# Shaping a nanobody interface against ThiS

The target is the thiamine biosynthesis protein ThiS from a Deltaproteobacteria bacterium: MRSQGLSEETLSIRVNGDLRPLAGGSTIADLLNELGLGARRMAIAVNRCVIPRSRYGEHLLEAGDRVEILEAVGGG

The starting binder is a nanobody (VHH): QVQLVESGGGLVQTGGSLRLSCAASGRTSSIYGVGWFRQAPGKEREFVSSIIWSDGITFYANSVKGRFTISRDNAKNTVYLQMNSLKAEDTAVYYCAAGPGPSSVMPFDDLYDYWGQGTQVTVSS

Computed backbone of the complex, before any changes:
Amino acid sequence: MRSQGLSEETLSIRVNGDLRPLAGGSTIADLLNELGLGARRMAIAVNRCVIPRSRYGEHLLEAGDRVEILEAVGGG
Amino acid sequence: QVQLVESGGGLVQTGGSLRLSCAASGRTSSIYGVGWFRQAPGKEREFVSSIIWSDGITFYANSVKGRFTISRDNAKNTVYLQMNSLKAEDTAVYYCAAGPGPSSVMPFDDLYDYWGQGTQVTVSS
Repeated sequence: MRSQGLSEETLSIRVNGDLRPLAGGSTIADLLNELGLGARRMAIAVNRCVIPRSRYGEHLLEAGDRVEILEAVGGG
Repeated sequence: QVQLVESGGGLVQTGGSLRLSCAASGRTSSIYGVGWFRQAPGKEREFVSSIIWSDGITFYANSVKGRFTISRDNAKNTVYLQMNSLKAEDTAVYYCAAGPGPSSVMPFDDLYDYWGQGTQVTVSS
């Protein structure tokens, strides 16, 4: 039975400087979906390392991770 | 090496506009990204905006979205920052920075290799 991810494995991460609870086992893609950003183009770094979009679904976030998210602005 | 020279700063009233330029010279083929940072007195330097040199994809700090526009002119090796609807909080020295990799679009100033000397922007009522 899957829990809501709010009990035993809730992690604390920082997103653009703000603390945020996150279910343990969450990927970058999961975080983006929670933030409503799943279809948007962006630049993302975890702990100052840029993570390519092809790896969002695989990159597991850990307690204490510092995530920077910049949304790309279209209209070039 | 790459040299960056900012220009276009000055004194402007609240609600006004300014356009900053960042002219790049030297080994400009090594540039991946160009960013603008700013530093107000007594504060840490903060990210404003960035652009990927080759394809023009842009990024903005939340505090400037909708008011500032970054752009480039490849023929002149120049990046611009159009600043509209200026507020007193925008008063700062603005720096242009550039670097060779994907981290040169992110808000981590220590990961940009090349820096200009800065141009002062002062917004008064």

The site on ThiS comprises strand residues Ala43, Ile44, Ala45, Glu68, Leu70 and Glu71, loop residues Arg41, Arg48, Cys49 and Val50, and the tail from Ala72 to Gly76. The nanobody meets it with its CDR2 and CDR3 loops and nearby framework. Residues are numbered sequentially along each chain, not by an antibody scheme. All structures and binding effects described here are computed, not measured.

## 1. Positions 59 and 103

The first round combines Phe59Lys in CDR2 with Ser103Asp in CDR3, and predicted binding is greatly reduced. Phe59 originally rests against the target's Ala43, Leu70, Glu71 and Ala72, while Ser103 only grazes Val50. The variant has no reliable pose. Exchanging a ring for a charge on this largely nonpolar patch is a plausible cause, though the mutations are not separated.

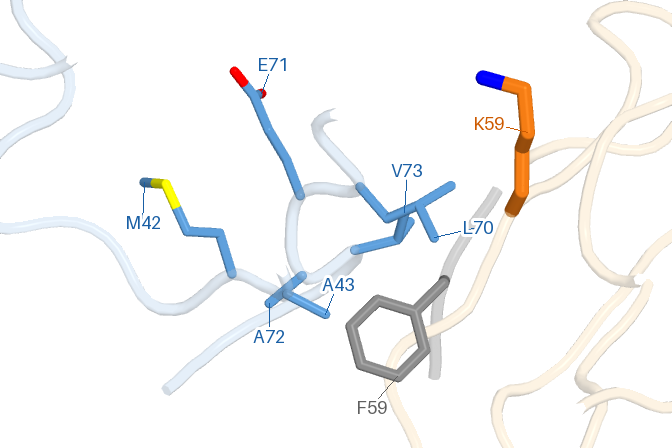
Phe59Lys near target Ala43, Leu70, Glu71 and Ala72, with the old side chain gray, the new orange and target residues blue. Throughout, dashed lines are the polar contacts of just the one model drawn; the text counts only contacts that most of the models share.

## 2. Positions 106 and 108

With Met106Val and Phe108Tyr in CDR3, the modelled interaction gets weaker. In the starting design, Met106 spans the target's Ala43 to Ala45, Glu68 and Leu70, and Phe108 lies against Ala45, Arg48 and Glu68. The new arrangement is uncertain, but short, branched valine may lack methionine's reach.

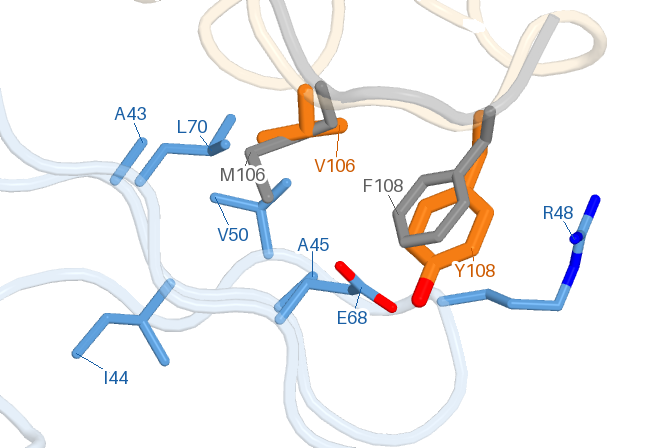
Met106Val and Phe108Tyr beside target Ala43, Ala45, Arg48, Glu68 and Leu70.

## 3. Positions 102 and 110

Pro102Leu and Asp110Glu, both in CDR3, make a much poorer predicted binder. Beforehand, Pro102 touches the target's Val50 and Asp110 forms a salt bridge with Arg48. No dependable complex emerges. Glutamate preserves the charge, so suspicion falls tentatively on losing the proline, whose ring restrains the loop.

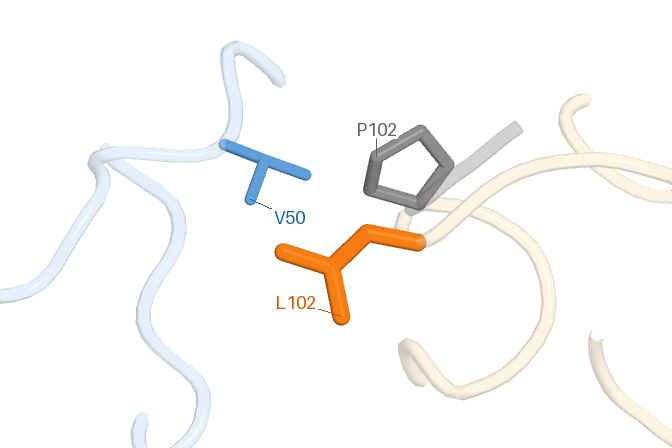
Pro102Leu beside target Val50.

## 4. Positions 108 and 111

Predicted affinity is lower with Phe108Ser and Leu111Tyr in CDR3. Leu111 only brushes the target's Arg48, whereas Phe108 covers Ala45, Arg48 and Glu68. The variant cannot be placed with confidence, but serine is probably too small to replace the ring.

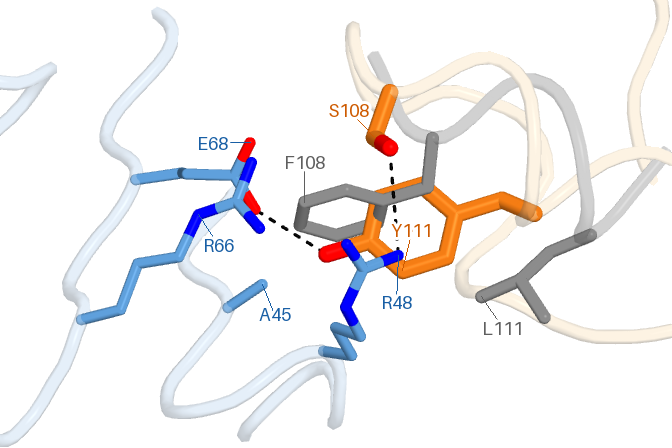
Phe108Ser and Leu111Tyr near target Ala45, Arg48, Arg66 and Glu68.

## 5. Positions 58 and 111

Thr58Glu in CDR2 and Leu111Lys in CDR3 improve predicted binding, and this variant becomes the running best. Glu58 keeps the main-chain hydrogen bond to the target's Val73 and trades threonine's additional hydrogen bond for packing against that valine. Lys111, like leucine, scarcely meets Arg48. The binder's Ile57 gains contact with Ala72, while Met106 loses Ile44 and Ala45. A closer fit along the tail may account for the gain.

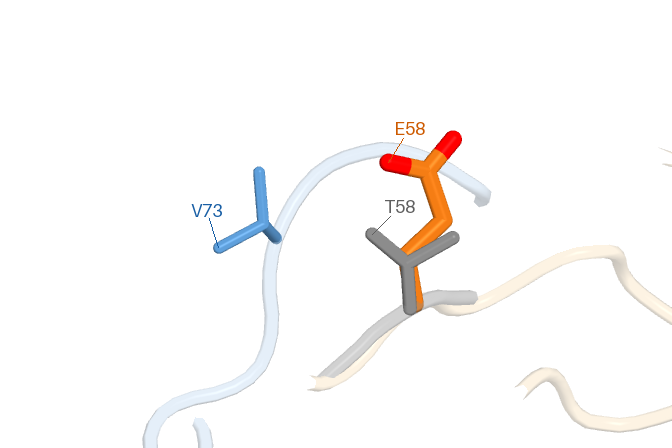
Thr58Glu beside target Val73.

## 6. Positions 105 and 110

The pairing of Val105Gln and Asp110Asn in CDR3 reduces predicted binding. Gln105 settles against the target's Ala43, which valine only skims, and neutral Asn110 gives up the salt bridge to Arg48. Either the lost charge pair or a polar amide on nonpolar surface could contribute.

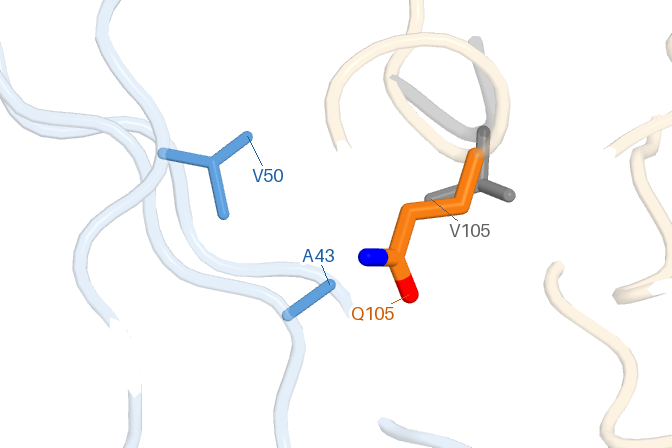
Val105Gln near target Ala43 and Val50.

## 7. Positions 106 and 107

Met106Glu and Pro107Ile in CDR3 weaken the modelled interaction sharply. Methionine's contacts with the target's Ala43, Glu68 and Leu70 give way to glutamate touching only Ala45. Ile107 keeps proline's contact with Leu70 and adds Glu68, but the binder's Pro102 leaves Val50. An acid probably suits this nonpolar surface beside Glu68 poorly, and removing a proline may loosen the loop.

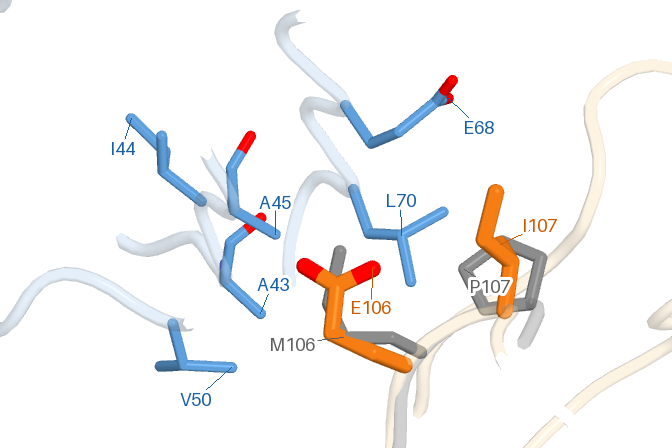
Met106Glu and Pro107Ile beside target Ala43, Ala45, Val50, Glu68 and Leu70.

## 8. Position 57

Ile57Thr in CDR2 raises predicted affinity and is carried forward. Isoleucine touches the target's Arg41 and Ala72, threonine only Ala72, and the framework's Tyr60 loses contact with Val73. These losses do not explain the gain, although a small polar side chain may sit more comfortably between arginine and the tail.

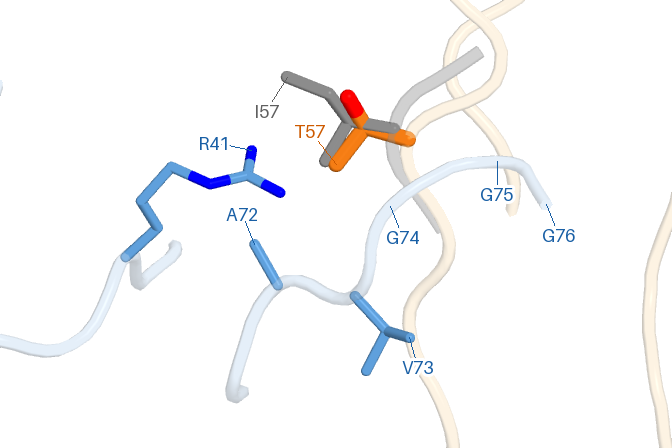
Ile57Thr beside target Arg41 and Ala72 to Gly76.

## 9. Positions 56 and 110

Gly56Asp in CDR2 and Asp110Gly in CDR3 yield a better predicted binder, the new running best. Asp56 stays at the fringe of the target's Val73 and Gly75, as glycine does, and Gly110 makes no lasting contact. The contacts leave the improvement unexplained, but the salt bridge to Arg48 is evidently dispensable here.

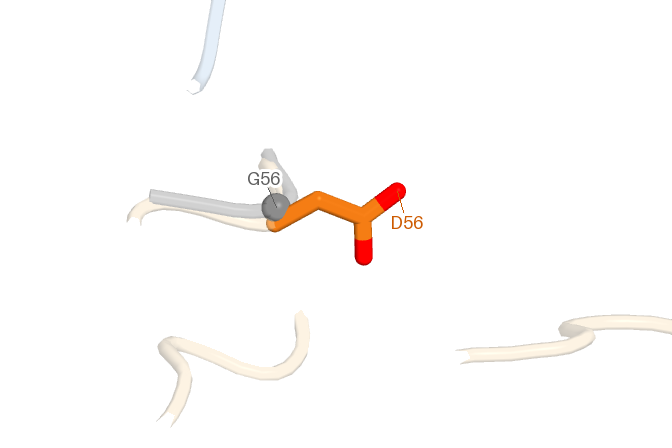
Gly56Asp, with no target residue close enough to be drawn.

## 10. Positions 55 and 108

After Asp55Glu in CDR2 and Phe108Ser in CDR3, predicted affinity is far lower. Position 55 loses its main-chain hydrogen bond to the target's Gly76. Ser108 still meets Arg48 and makes a backbone hydrogen bond to Glu68, but the ring's packing on Ala45 and Glu68 is gone. Both losses may matter.

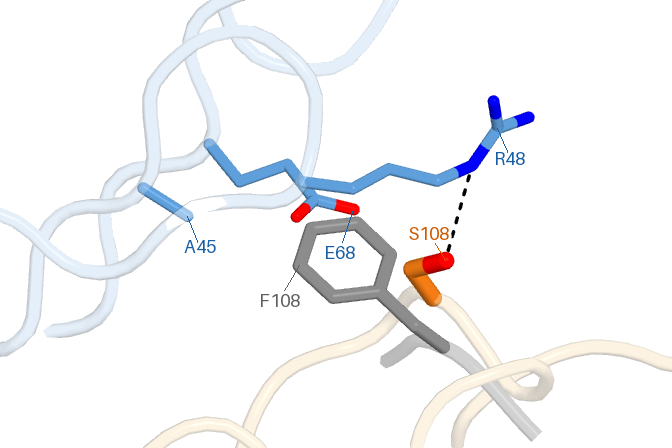
Phe108Ser beside target Ala45, Arg48 and Glu68.

## 11. Positions 59 and 108

Phe59Asn in CDR2 with Phe108Pro in CDR3 greatly reduces predicted binding. One ring is removed from the target's Leu70 and Ala72, the other from Ala45 and Arg48, and no trustworthy pose remains. Neither replacement seems able to supply such broad, flat packing.

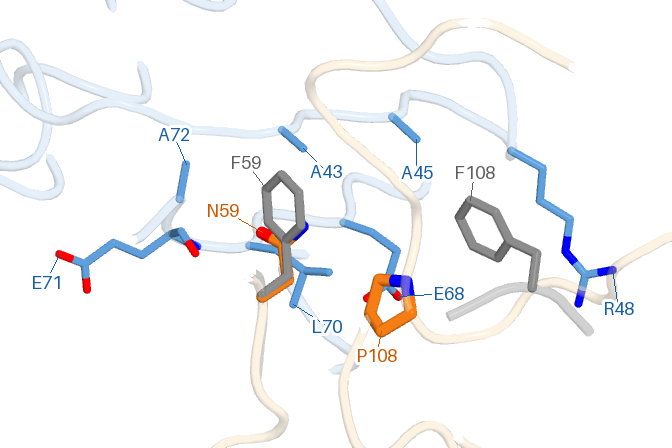
Phe59Asn and Phe108Pro, laid onto the earlier design's pose, near target Ala45, Arg48, Leu70 and Ala72.

## 12. Positions 103 and 108

With Ser103Glu and Phe108Tyr in CDR3, the modelled interaction gets stronger, and both mutations join the running best. Where serine hardly reaches the target, Glu103 lies against Cys49 and Val50 and hydrogen-bonds to the Val50 backbone. Tyr108 retains the ring's contacts and adds a hydrogen bond to Glu68. The binder's Met106 also picks up Val50, and Pro107 picks up Glu68. Either new bond could help. Tyrosine's showing here suggests that Met106Val was the liability in round 2, although the background differs.

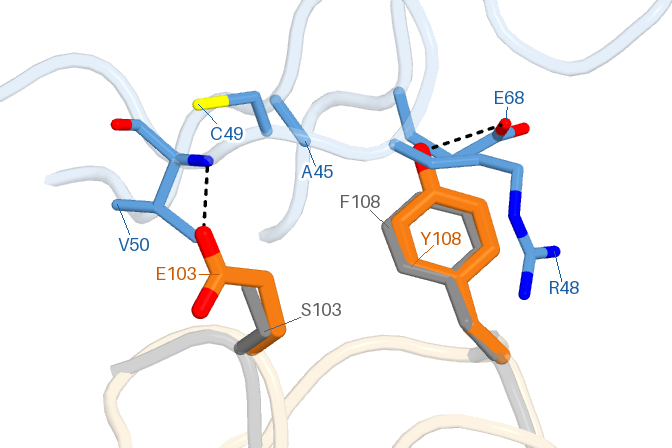
Ser103Glu and Phe108Tyr beside target Ala45, Arg48, Cys49, Val50 and Glu68.

## 13. Positions 57 and 102

Thr57Glu in CDR2 and Pro102Gly in CDR3 give a much poorer predicted binder. Glu57 leaves the target's Ala72 for a salt bridge with Arg41. Gly102 keeps little of proline's contact with Val50, and the binder's Tyr108 loses its bond to Glu68. A more flexible CDR3 may cost more than the new charge pair returns.

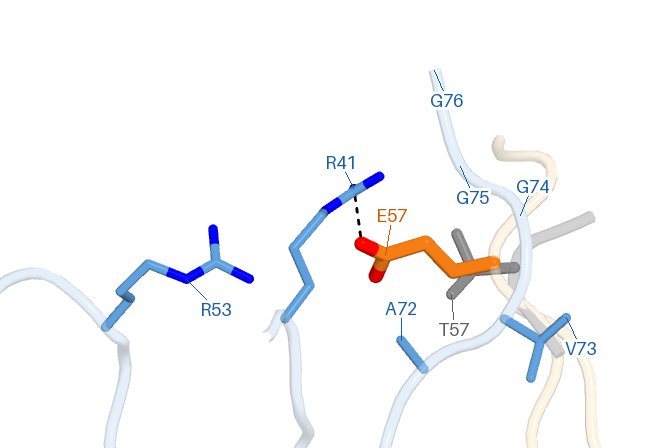
Thr57Glu near target Arg41, Arg53 and Ala72 to Gly76.

## 14. Positions 102 and 108

Predicted binding falls steeply with Pro102Thr and Tyr108Trp in CDR3. Thr102 still touches the target's Val50, and Trp108 covers the same residues as tyrosine. However, the hydrogen bond to Glu68 disappears, and the binder's Met106 loses Ala45. The missing hydroxyl, the bulkier ring and the loss of proline's rigidity are all possible causes.

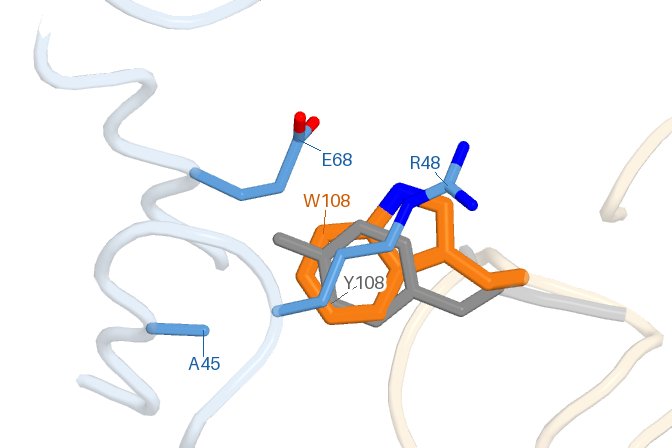
Tyr108Trp beside target Ala45, Arg48 and Glu68.

## 15. Position 58

Glu58Thr restores the original CDR2 residue, and predicted affinity is lower. The main-chain bond to the target's Val73 persists, and threonine regains its extra hydrogen bond but gives up the packing. This single mutation shows that glutamate is preferred to threonine here, and suggests that it contributed in round 5.

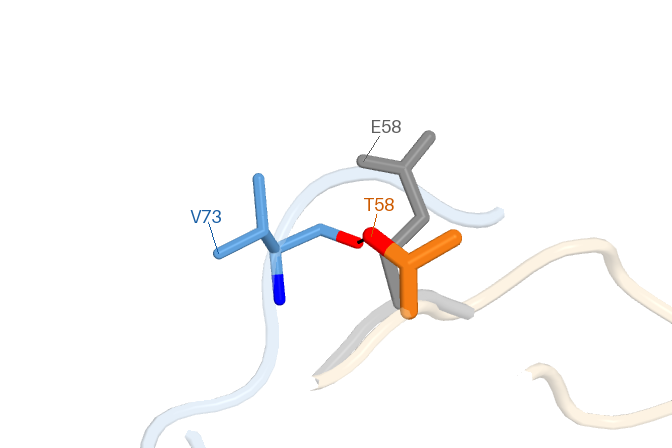
Glu58Thr beside target Val73.

## 16. Positions 55 and 103

Asp55Thr in CDR2 and Glu103Tyr in CDR3 make the modelled interaction much weaker. In the running best, these positions hydrogen-bond to the target's backbone at Gly76 and Val50, respectively. The variant's placement is unresolved, but branching at 55 or a bulky ring at 103 could disturb those bonds.

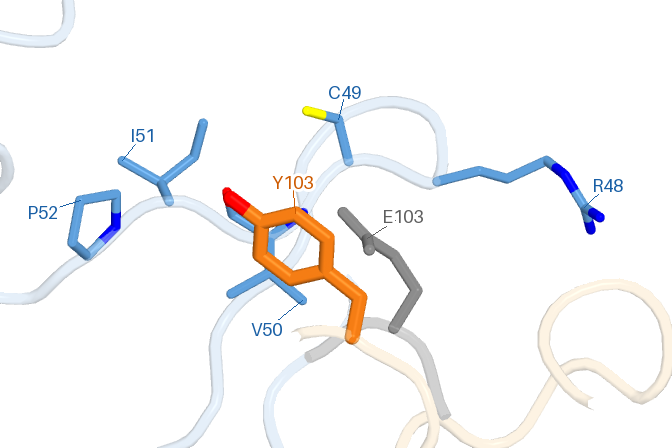
Glu103Tyr, laid onto the earlier design's pose, beside target Arg48 to Pro52.

## 17. Positions 57 and 103

The combination of Thr57Gln in CDR2 and Glu103Trp in CDR3 lowers predicted affinity markedly. Again the pose is unreliable. Glutamine may fit less well than threonine beside the target's Ala72, and tryptophan is unlikely to reproduce glutamate's bond to the Val50 backbone.

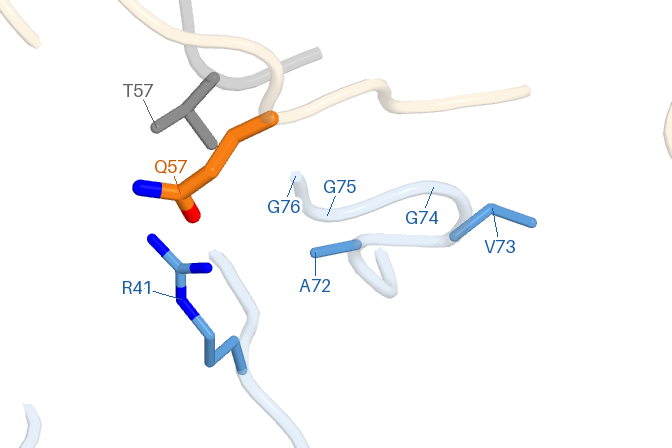
Thr57Gln near target Arg41 and Ala72 to Gly76.

## 18. Positions 57 and 58

With Thr57Ile and Glu58Leu in CDR2, predicted binding is greatly reduced. Ile57 only grazes the target's Ala72, against which threonine packs, while Leu58 preserves glutamate's contacts with Val73. The binder's Asp56 gains a main-chain bond to Gly75, but Met106 loses Ala45 and Tyr108 loses its bond to Glu68. The result agrees with round 8, though leucine may share responsibility.

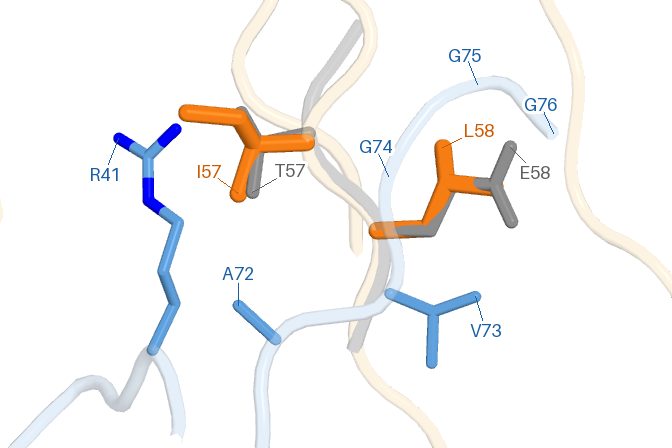
Thr57Ile and Glu58Leu beside target Arg41 and Ala72 to Gly76.

## The final design

The best design overall comes from round 12: QVQLVESGGGLVQTGGSLRLSCAASGRTSSIYGVGWFRQAPGKEREFVSSIIWSDDTEFYANSVKGRFTISRDNAKNTVYLQMNSLKAEDTAVYYCAAGPGPESVMPYDGKYDYWGQGTQVTVSS

It carries Gly56Asp, Ile57Thr, Thr58Glu, Ser103Glu, Phe108Tyr, Asp110Gly and Leu111Lys. It is a far better predicted binder than the starting nanobody, and its interface is modelled with confidence.

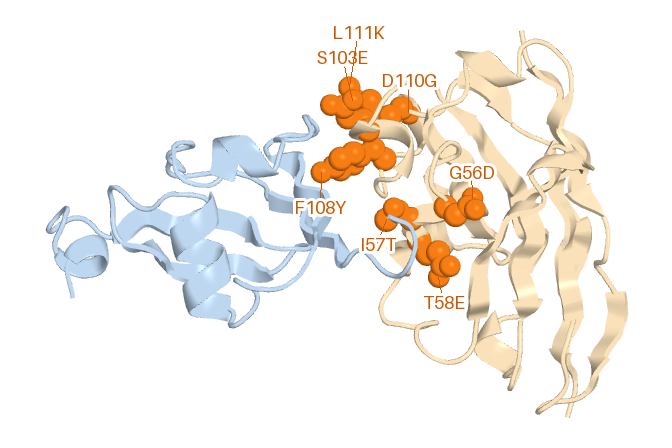
The final complex, with the target pale blue, the binder pale orange and side chains that differ from the start as orange spheres.

## What ThiS wants from a binder

The predictions favor nonpolar cover over the target's strands, supplied by the binder's Phe47, Phe59, Met106 and Pro107 around Leu70. At position 108 they favor an aromatic ring across Ala45 and Arg48, with tyrosine also able to hydrogen-bond to Glu68. Beside Val50, the favored arrangement is a rigid Pro102 and a Glu103 that reaches the target's backbone.

Along the tail, the binder's Asp55 and Glu58 make main-chain bonds to Gly76 and Val73, and compact Thr57 rests on Ala72. The framework's Lys65 pairs with the target's Glu71, and Lys111 lies against Arg48. Only the preferences for Thr57 over isoleucine and Glu58 over threonine rest on single mutations. The others are inferred from pairs or from the modelled contacts.

The predictions argue against charged or small residues at 59 and 106, losing the aromatic ring at 108, replacing Asp55 or Pro102, and placing bulky rings at 103 or larger side chains at 57. They also give little reason to pursue salt bridges to the target's Arg41 or Arg48 at the expense of packing and backbone hydrogen bonds.